Side-chain edits in a minibinder designed against FapR

The target was the transcription factor FapR from Bacillota, or possibly one domain of it.

Target sequence: MVRIAREKRHALLSRRIEENPFINDEELAEEFSVSVATIRLDRMALGIPELRMRIKKRAEAAQAQQHRTDVMGDLIECNVGKDAISIMMATEDMVDAAHVVQSRYLYAQADSLTKAVLNLPVCIIAVANLKYKQPVTVGDRLVARAEVIRQRDQKYYVWVKIRKNAKEVFRAKFIVESLE

Starting minibinder sequence: DEKELIKIVRKAGLKRLKEQGKDVKSVDDWEVAIFPEKDGVKAVFMNDKADYVLSFSNEDLMEAAQ

Predicted starting complex, target first:
């Protein structure tokens, strides 16, 4: 069996892991005709994390992208675990017969922002304490800020305030329970 | 007092945006959302073309008020 030089093996190894990020060290060792220990040393030299960590990082990145996509309005700042900000324009499809934005849209802005700031794989809103403080009409630009106040075990305490200019129009206090 | 806070935040915001190299001459007609914090505010400045998130300490606000 012809052995591949270390430098050439490193280049091929990087490409192979790029092609299949889920390939394990045993499979790589077989493909490259070297020991698992050699593959492990090669990964360390290349700065490539072990399979379990690669899977975790990919899952976290995909989840973060999904949460950003699900945000009502535009997500303009997100510090995971700390705070996040979104802007939503009030549109005609949101209003009722009184030309006031229906309560579910303010809730949706708050709920989607909360999920983005927490970035949890599986969670539920266990408690929501809401106040609708002022009516919102078409053309209003609504700025929401979600703040993670505390974490205790599987529970996250998140406060959301939505403002139209300097006036608070809505606030929510969520207790979010992680199911994992 | 609320009107005064907004005026101070606009002044601090314009200064900060100029320091950041933004081509902004005035924010008098921008929408501003202010979120109070323990030692300052977080503010969002918005118009039809741009939005900026800026944080100001109480010290920053006191300097802008001069």
């Amino acid at each position: 069996m012809v052995r591949i030089a270390r430098e050439k093996r490193h280049a091929l190894l990087s490409r192979r892991i790029e092609e299949n990020p889920f390939i394990n060290d045993e499979e790589l060792a077989e493909e490259f005709s070297v020991s698992v220990a050699t593959i492990r040393l090669d990964r360390m030299a290349l700065g490539i994390p072990e399979l379990r960590m690669r899977i975790k990082k990919r899952a976290e990145a995909a989840q973060a992208q999904q949460h950003r996509t699900d945000v009502m309005g535009d997500l303009i700042e997100c510090n995971v675990g700390k705070d996040a900000i979104s802007i939503m324009m009030a549109t005609e499809d949101m209003v009722d017969a009184a030309h006031v934005v229906q309560s579910r849209y303010l809730y949706a802005q708050a709920d989607s922002l909360t999920k983005a700031v927490l970035n949890l794989p599986v969670c539920i809103i266990a408690v929501a304490n809401l106040k609708y403080k002022q009516p919102v009409t078409v053309g209003d630009r609504l700025v929401a800020r979600a703040e993670v106040i505390r974490q205790r075990d599987q529970k996250y305490y998140v406060w959301v305030k939505i403002r139209k200019n300097a006036k608070e129009v809505f606030r929510a206090k969520f207790i979010v329970e992680s199911l994992e | 007092d609320e009107k005064e806070l907004i005026k101070i935040v606009r002044k601090a915001g314009l200064k900060r945006l100029k320091e950041q190299g933004k081509d902004v001459k005035s924010v008098d007609d921008w929408e501003v959302a202010i979120f109070p914090e323990k030692d300052g505010v977080k503010a969002v400045f918005m118009n039809d073309k741009a939005d900026y998130v800026l944080s100001f300490s109480n010290e920053d606000l006191m300097e802008a008020a001069q």

All structures and binding outcomes below were predicted from modelled interfaces, and none was measured.

Upon the edits P36D/D51H, the complex was predicted to form more readily. Binder Pro36, in the first strand, had made no steady contact, and Asp36 only grazed target Arg145, against which binder Lys42 stopped packing. In the third strand, His51 lay against target Ile76 and Ile87, as Asp51 had. Removing a negative charge from beside these hydrophobic residues may have helped, but neither edit was tested alone. Both were carried forward.

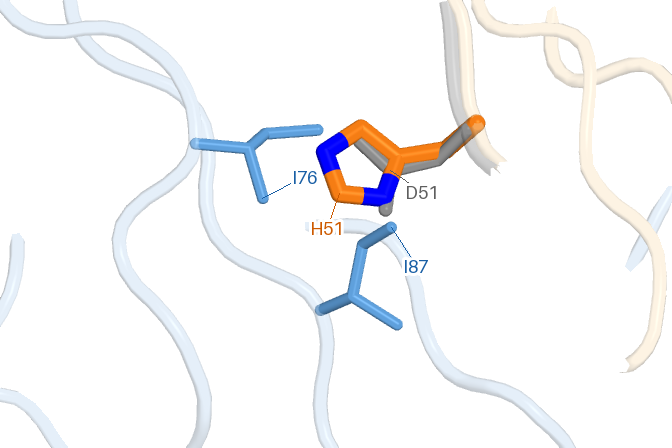
D51H beside target Ile76 and Ile87, with the old side chain in gray, the new one in orange and target residues in blue. Here and below, any dashes link polar atoms that lie close in one sampled model; the text follows the consensus of the predictions, so the two can differ.

A33F was a predicted loss for binding and was dropped. Binder Ala33, in the first strand, had rested on target Val143 and Arg163, and the phenyl ring reached further, to Lys164 and Asn165. However, binder Glu31 lost its packing against target Arg141 and Asn165, and binder Val32 its backbone hydrogen bond to Asn165. The ring may have been too bulky for the neighbouring stretch of strand to settle.

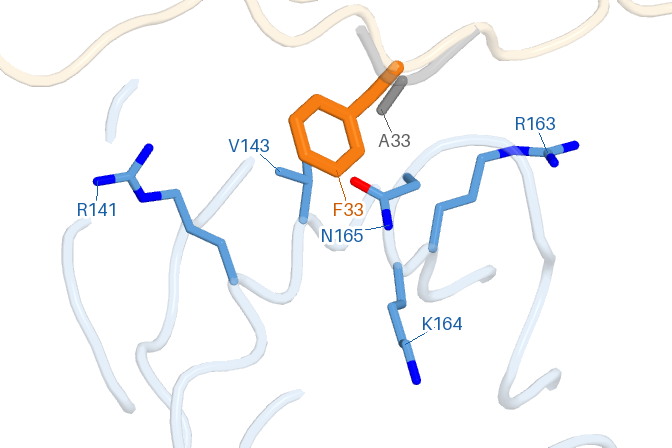
A33F with target Arg141, Val143, Arg163, Lys164 and Asn165.

F35M/V53P probably impaired binding severely, according to the prediction, and was discarded. In the binder's first strand, Phe35 had covered target Val143, Arg145, Lys161 and Arg163, whereas methionine reached only Val143 and Arg145. In the third strand, Val53 had packed against target Ile76 and Ile85, while proline merely brushed Ile76 and Glu77. Proline also lacks the amide hydrogen used in strand pairing, so either edit could have been responsible.

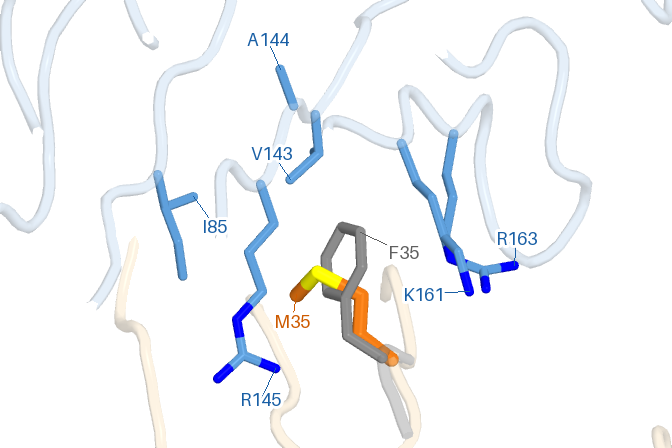
F35M with target Ile85, Val143, Ala144, Arg145, Lys161 and Arg163.

For M46V, the computed result was tighter binding. Binder Met46, in the second strand, had touched target Ile87, Arg141 and Val143. Valine gave up Val143 but kept the others, and Ile6 in the binder's first helix came to rest on target Ala166. A compact, β-branched residue favors a strand and has less flexibility to lose on binding, which may explain the gain. This variant, carrying P36D/M46V/D51H, became the best design so far.

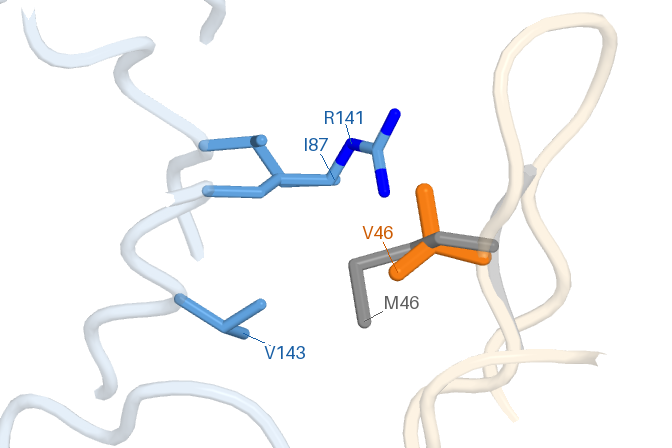
M46V with target Ile87, Arg141 and Val143.

A33I/E37D showed essentially no predicted change from the best design so far and was not kept. Binder Ile33 met target Val143 and Arg163, just as alanine had. Further along the strand, Asp37 preserved the salt bridge of Glu37 to target Arg145 but not its packing, and lay near the like charge of target Glu147 instead of Asp83. Binder Val32 lost its backbone hydrogen bond to target Asn165 while binder Glu31 gained a hydrogen bond to that residue, so the changes may have balanced.

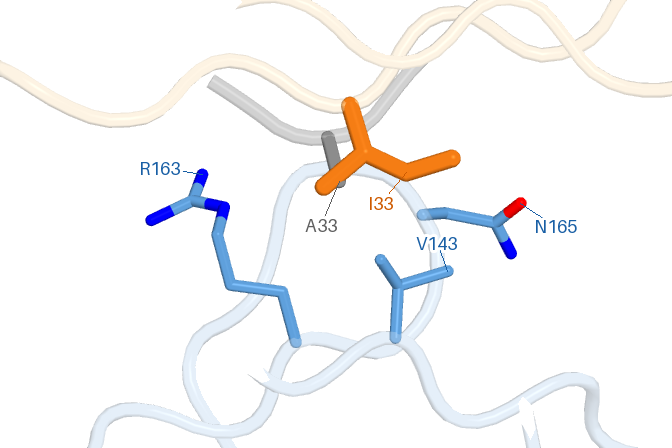
A33I with target Val143, Arg163 and Asn165.

Upon V46W, the modelled complex formed far less readily, and valine was retained. Binder Trp46 kept the contacts with target Ile87 and Arg141 and added Val143, so the contacts alone did not explain the decline. The large, rigid indole may have fitted poorly in a space suited to aliphatic side chains.

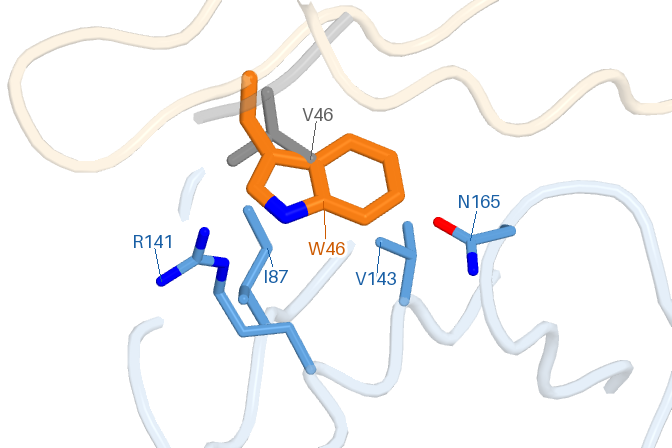
V46W with target Ile87, Arg141, Val143 and Asn165.

E31D was predicted to be binding-neutral and was not adopted. The shorter acid in the binder's first strand no longer packed against target Arg141, but it kept the salt bridge to that residue and the contact with Asn165. Side-chain length therefore seemed to matter little while the charge remained.

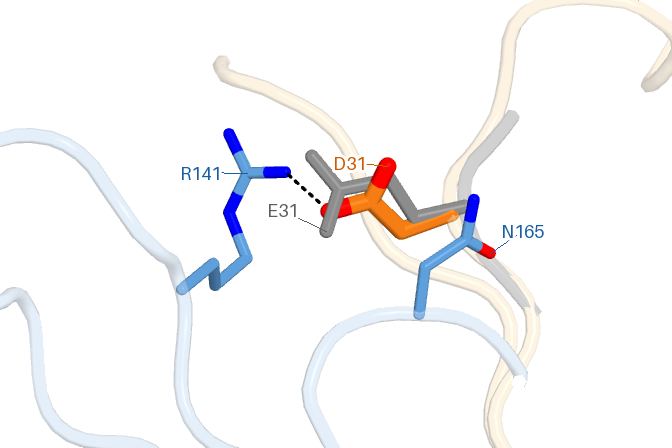
E31D with target Arg141 and Asn165.

A33V/S57T probably made no difference to predicted binding and was set aside. Binder Val33 touched target Val143 and Arg163, as alanine had, and position 57 in the third strand made no lasting contact as either serine or threonine. Binder Val32 again lost its hydrogen bond to target Asn165 while Glu31 gained one, suggesting that loss of the Val32 bond did not by itself account for the A33F result.

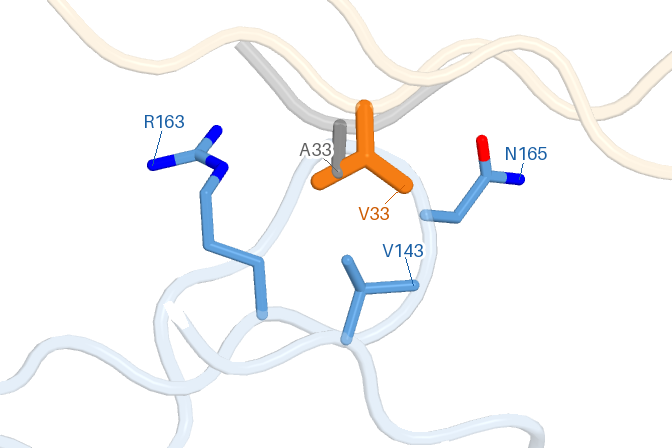
A33V with target Val143, Arg163 and Asn165.

The computation for E31I/V46I gave weaker binding, and the pair was dropped. Binder Ile31 lay against target Arg141 and Asn165, as glutamate had, but could not form the salt bridge. Binder Ile46 touched target Ile87 and Arg141, like valine. The missing charge was a plausible cause, although the edits were not separated, and binder Ala33 and Glu37 also lost their packing on target Arg163 and Arg145, respectively.

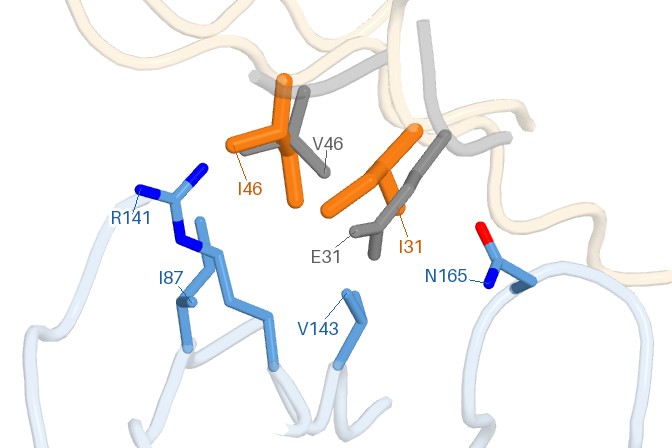
E31I/V46I with target Ile87, Arg141, Val143 and Asn165.

F35M on its own was a large predicted regression from the best design so far and was discarded. Binder Met35 retained target Arg145 but lost Val143, Lys161 and Arg163, and the flanking binder residues Ala33 and Glu37 lost packing too. A flat aromatic ring can cover a hydrophobic residue while lying along arginine and lysine side chains, which a slender methionine apparently could not reproduce. This edit could thus have sufficed for the decline of F35M/V53P.

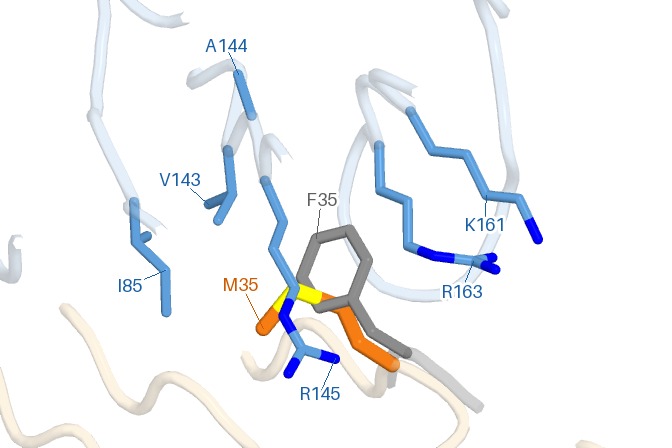
F35M with target Ile85, Val143, Ala144, Arg145, Lys161 and Arg163.

Upon I6V, the complex was expected to form about as readily as before, and isoleucine stayed. Shortening this residue in the binder's first helix left only a glancing contact with Ala166 in a target loop, which suggested that the packing there contributed little.

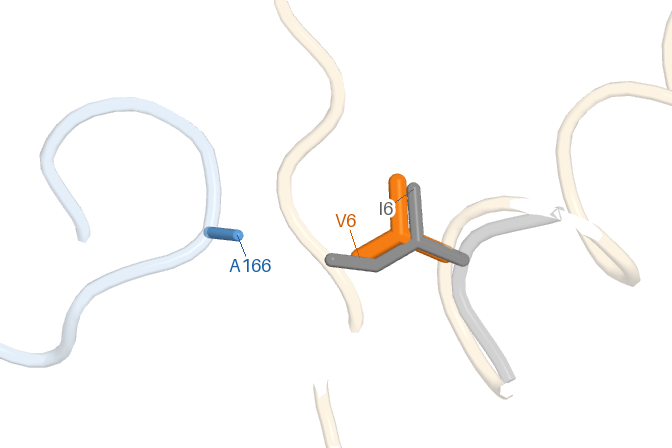
I6V with target Ala166.

V46L was neutral for computed binding and was not carried forward. Binder Leu46 touched target Ile87, Arg141 and Val143, while binder Glu31 lost its packing on Arg141. Because leucine reached Val143 without penalty and is not β-branched, neither avoiding that contact nor β-branching seemed essential. A hydrophobic side chain more compact than methionine or tryptophan was the likelier preference.

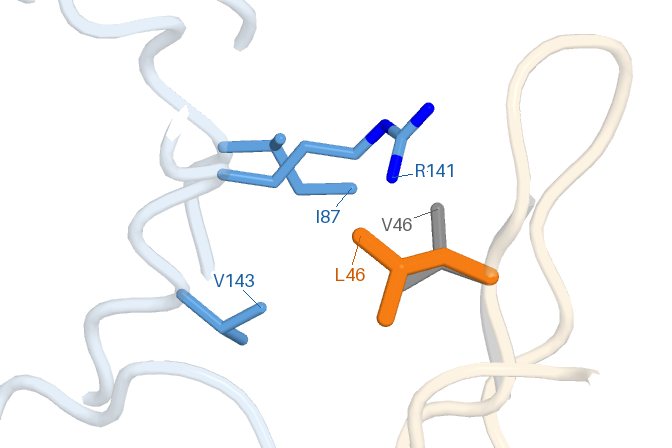
V46L with target Ile87, Arg141 and Val143.

I34E/V53R probably weakened binding greatly, as modelled, and was discarded. Binder Ile34 had hydrogen-bonded through its backbone to target Arg163, and binder Val53 had rested on target Ile76 and Ile85. The variant could not be placed on the target with confidence, so its contacts were unknown. Arginine may have been ill suited to the isoleucine patch, or glutamate may have unsettled the first strand.

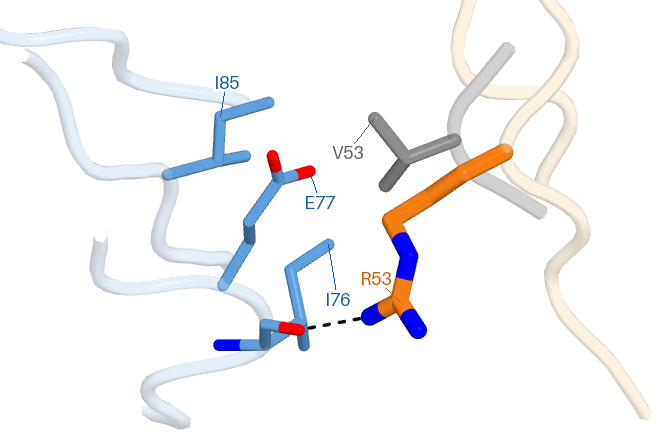
V53R with target Ile76, Glu77 and Ile85.

Much weaker binding was computed for F35E/D36Q, which was also dropped, and no reliable bound arrangement emerged. The edits removed the ring of binder Phe35 from target Val143, Arg145, Lys161 and Arg163, along with the acid of binder Asp36, which had only skimmed Arg145. Given F35M, loss of the ring was the likelier cause, although it was not isolated here. An acid at position 35 did not rescue the variant, despite the basic surroundings.

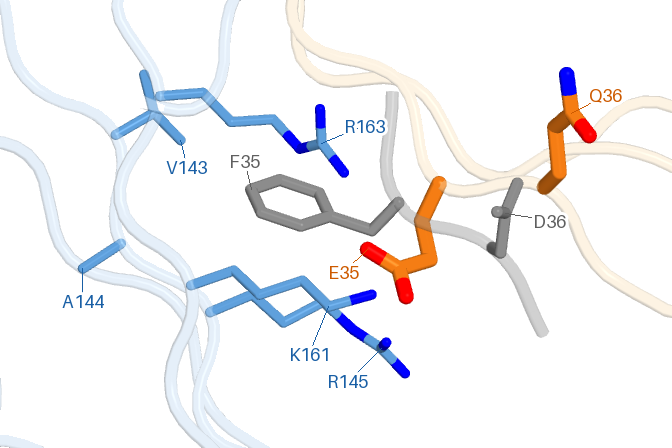
F35E/D36Q with target Val143, Ala144, Arg145, Lys161 and Arg163.

F35L fell far below the best design so far in predicted binding and was not kept. Binder Leu35 touched target Ile85 and Arg145 but left Val143, Lys161 and Arg163, and binder Ala33 and Glu37 again lost packing. A new backbone hydrogen bond from binder Asp36 to target Arg145 did not compensate. As with methionine, hydrophobicity without the ring appeared insufficient.

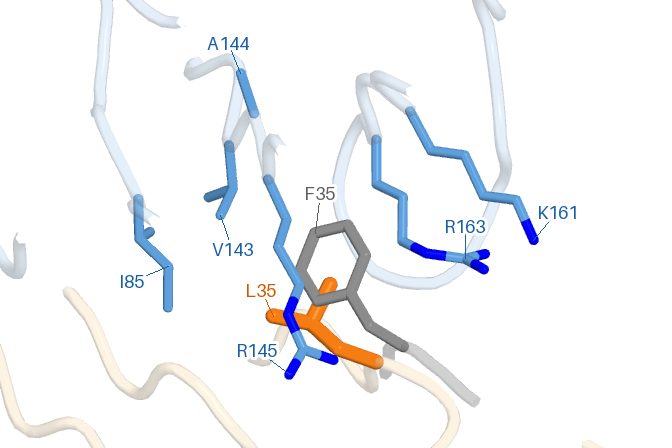
F35L with target Ile85, Val143, Ala144, Arg145, Lys161 and Arg163.

The best design overall carried P36D/M46V/D51H. It was predicted to bind far better than the starting design, through a confidently modelled interface.

Final minibinder sequence: DEKELIKIVRKAGLKRLKEQGKDVKSVDDWEVAIFDEKDGVKAVFVNDKAHYVLSFSNEDLMEAAQ

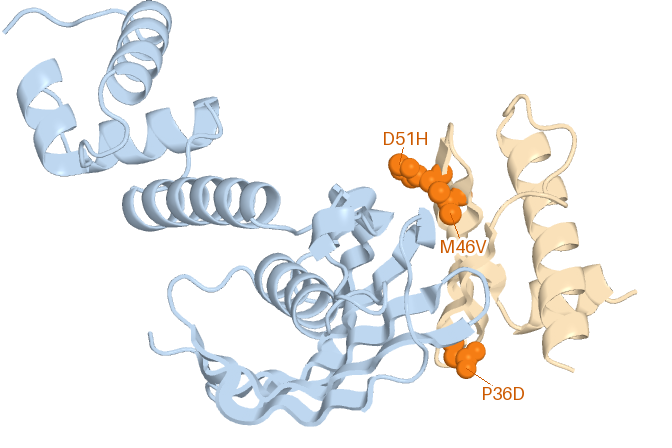
The final complex, with the target in pale blue, the binder in pale orange and the side chains that differ from the start as orange spheres.

The predictions favored a binder that laid its strands across the target's strands, with backbone hydrogen bonds from binder Val32 to target Asn165 and Ala166 and from binder Ile34 to target Arg163. The clearest preference was for phenylalanine at binder position 35, spanning target Val143, Arg145, Lys161 and Arg163. Position 46 did best with valine or leucine against target Ile87 and Arg141, and position 33 accepted alanine, valine or isoleucine. Binder Val44, His51 and Val53 covered the hydrophobic surface of target Ile76, Ile85, Ile87 and Val143, although their individual contributions were not established.

Around this core, the models paired opposite charges: an acid at binder position 31 and binder Asp48 with target Arg141, an acid at position 37 with target Arg145, and binder Lys42 with target Glu77 and Asp83. They argued against replacing Phe35 with methionine or leucine, and against phenylalanine at position 33 or tryptophan at 46. Less certainly, because these edits came only in pairs, they disfavored removing the acid at 31, glutamate at 34 or 35, and proline or arginine at 53.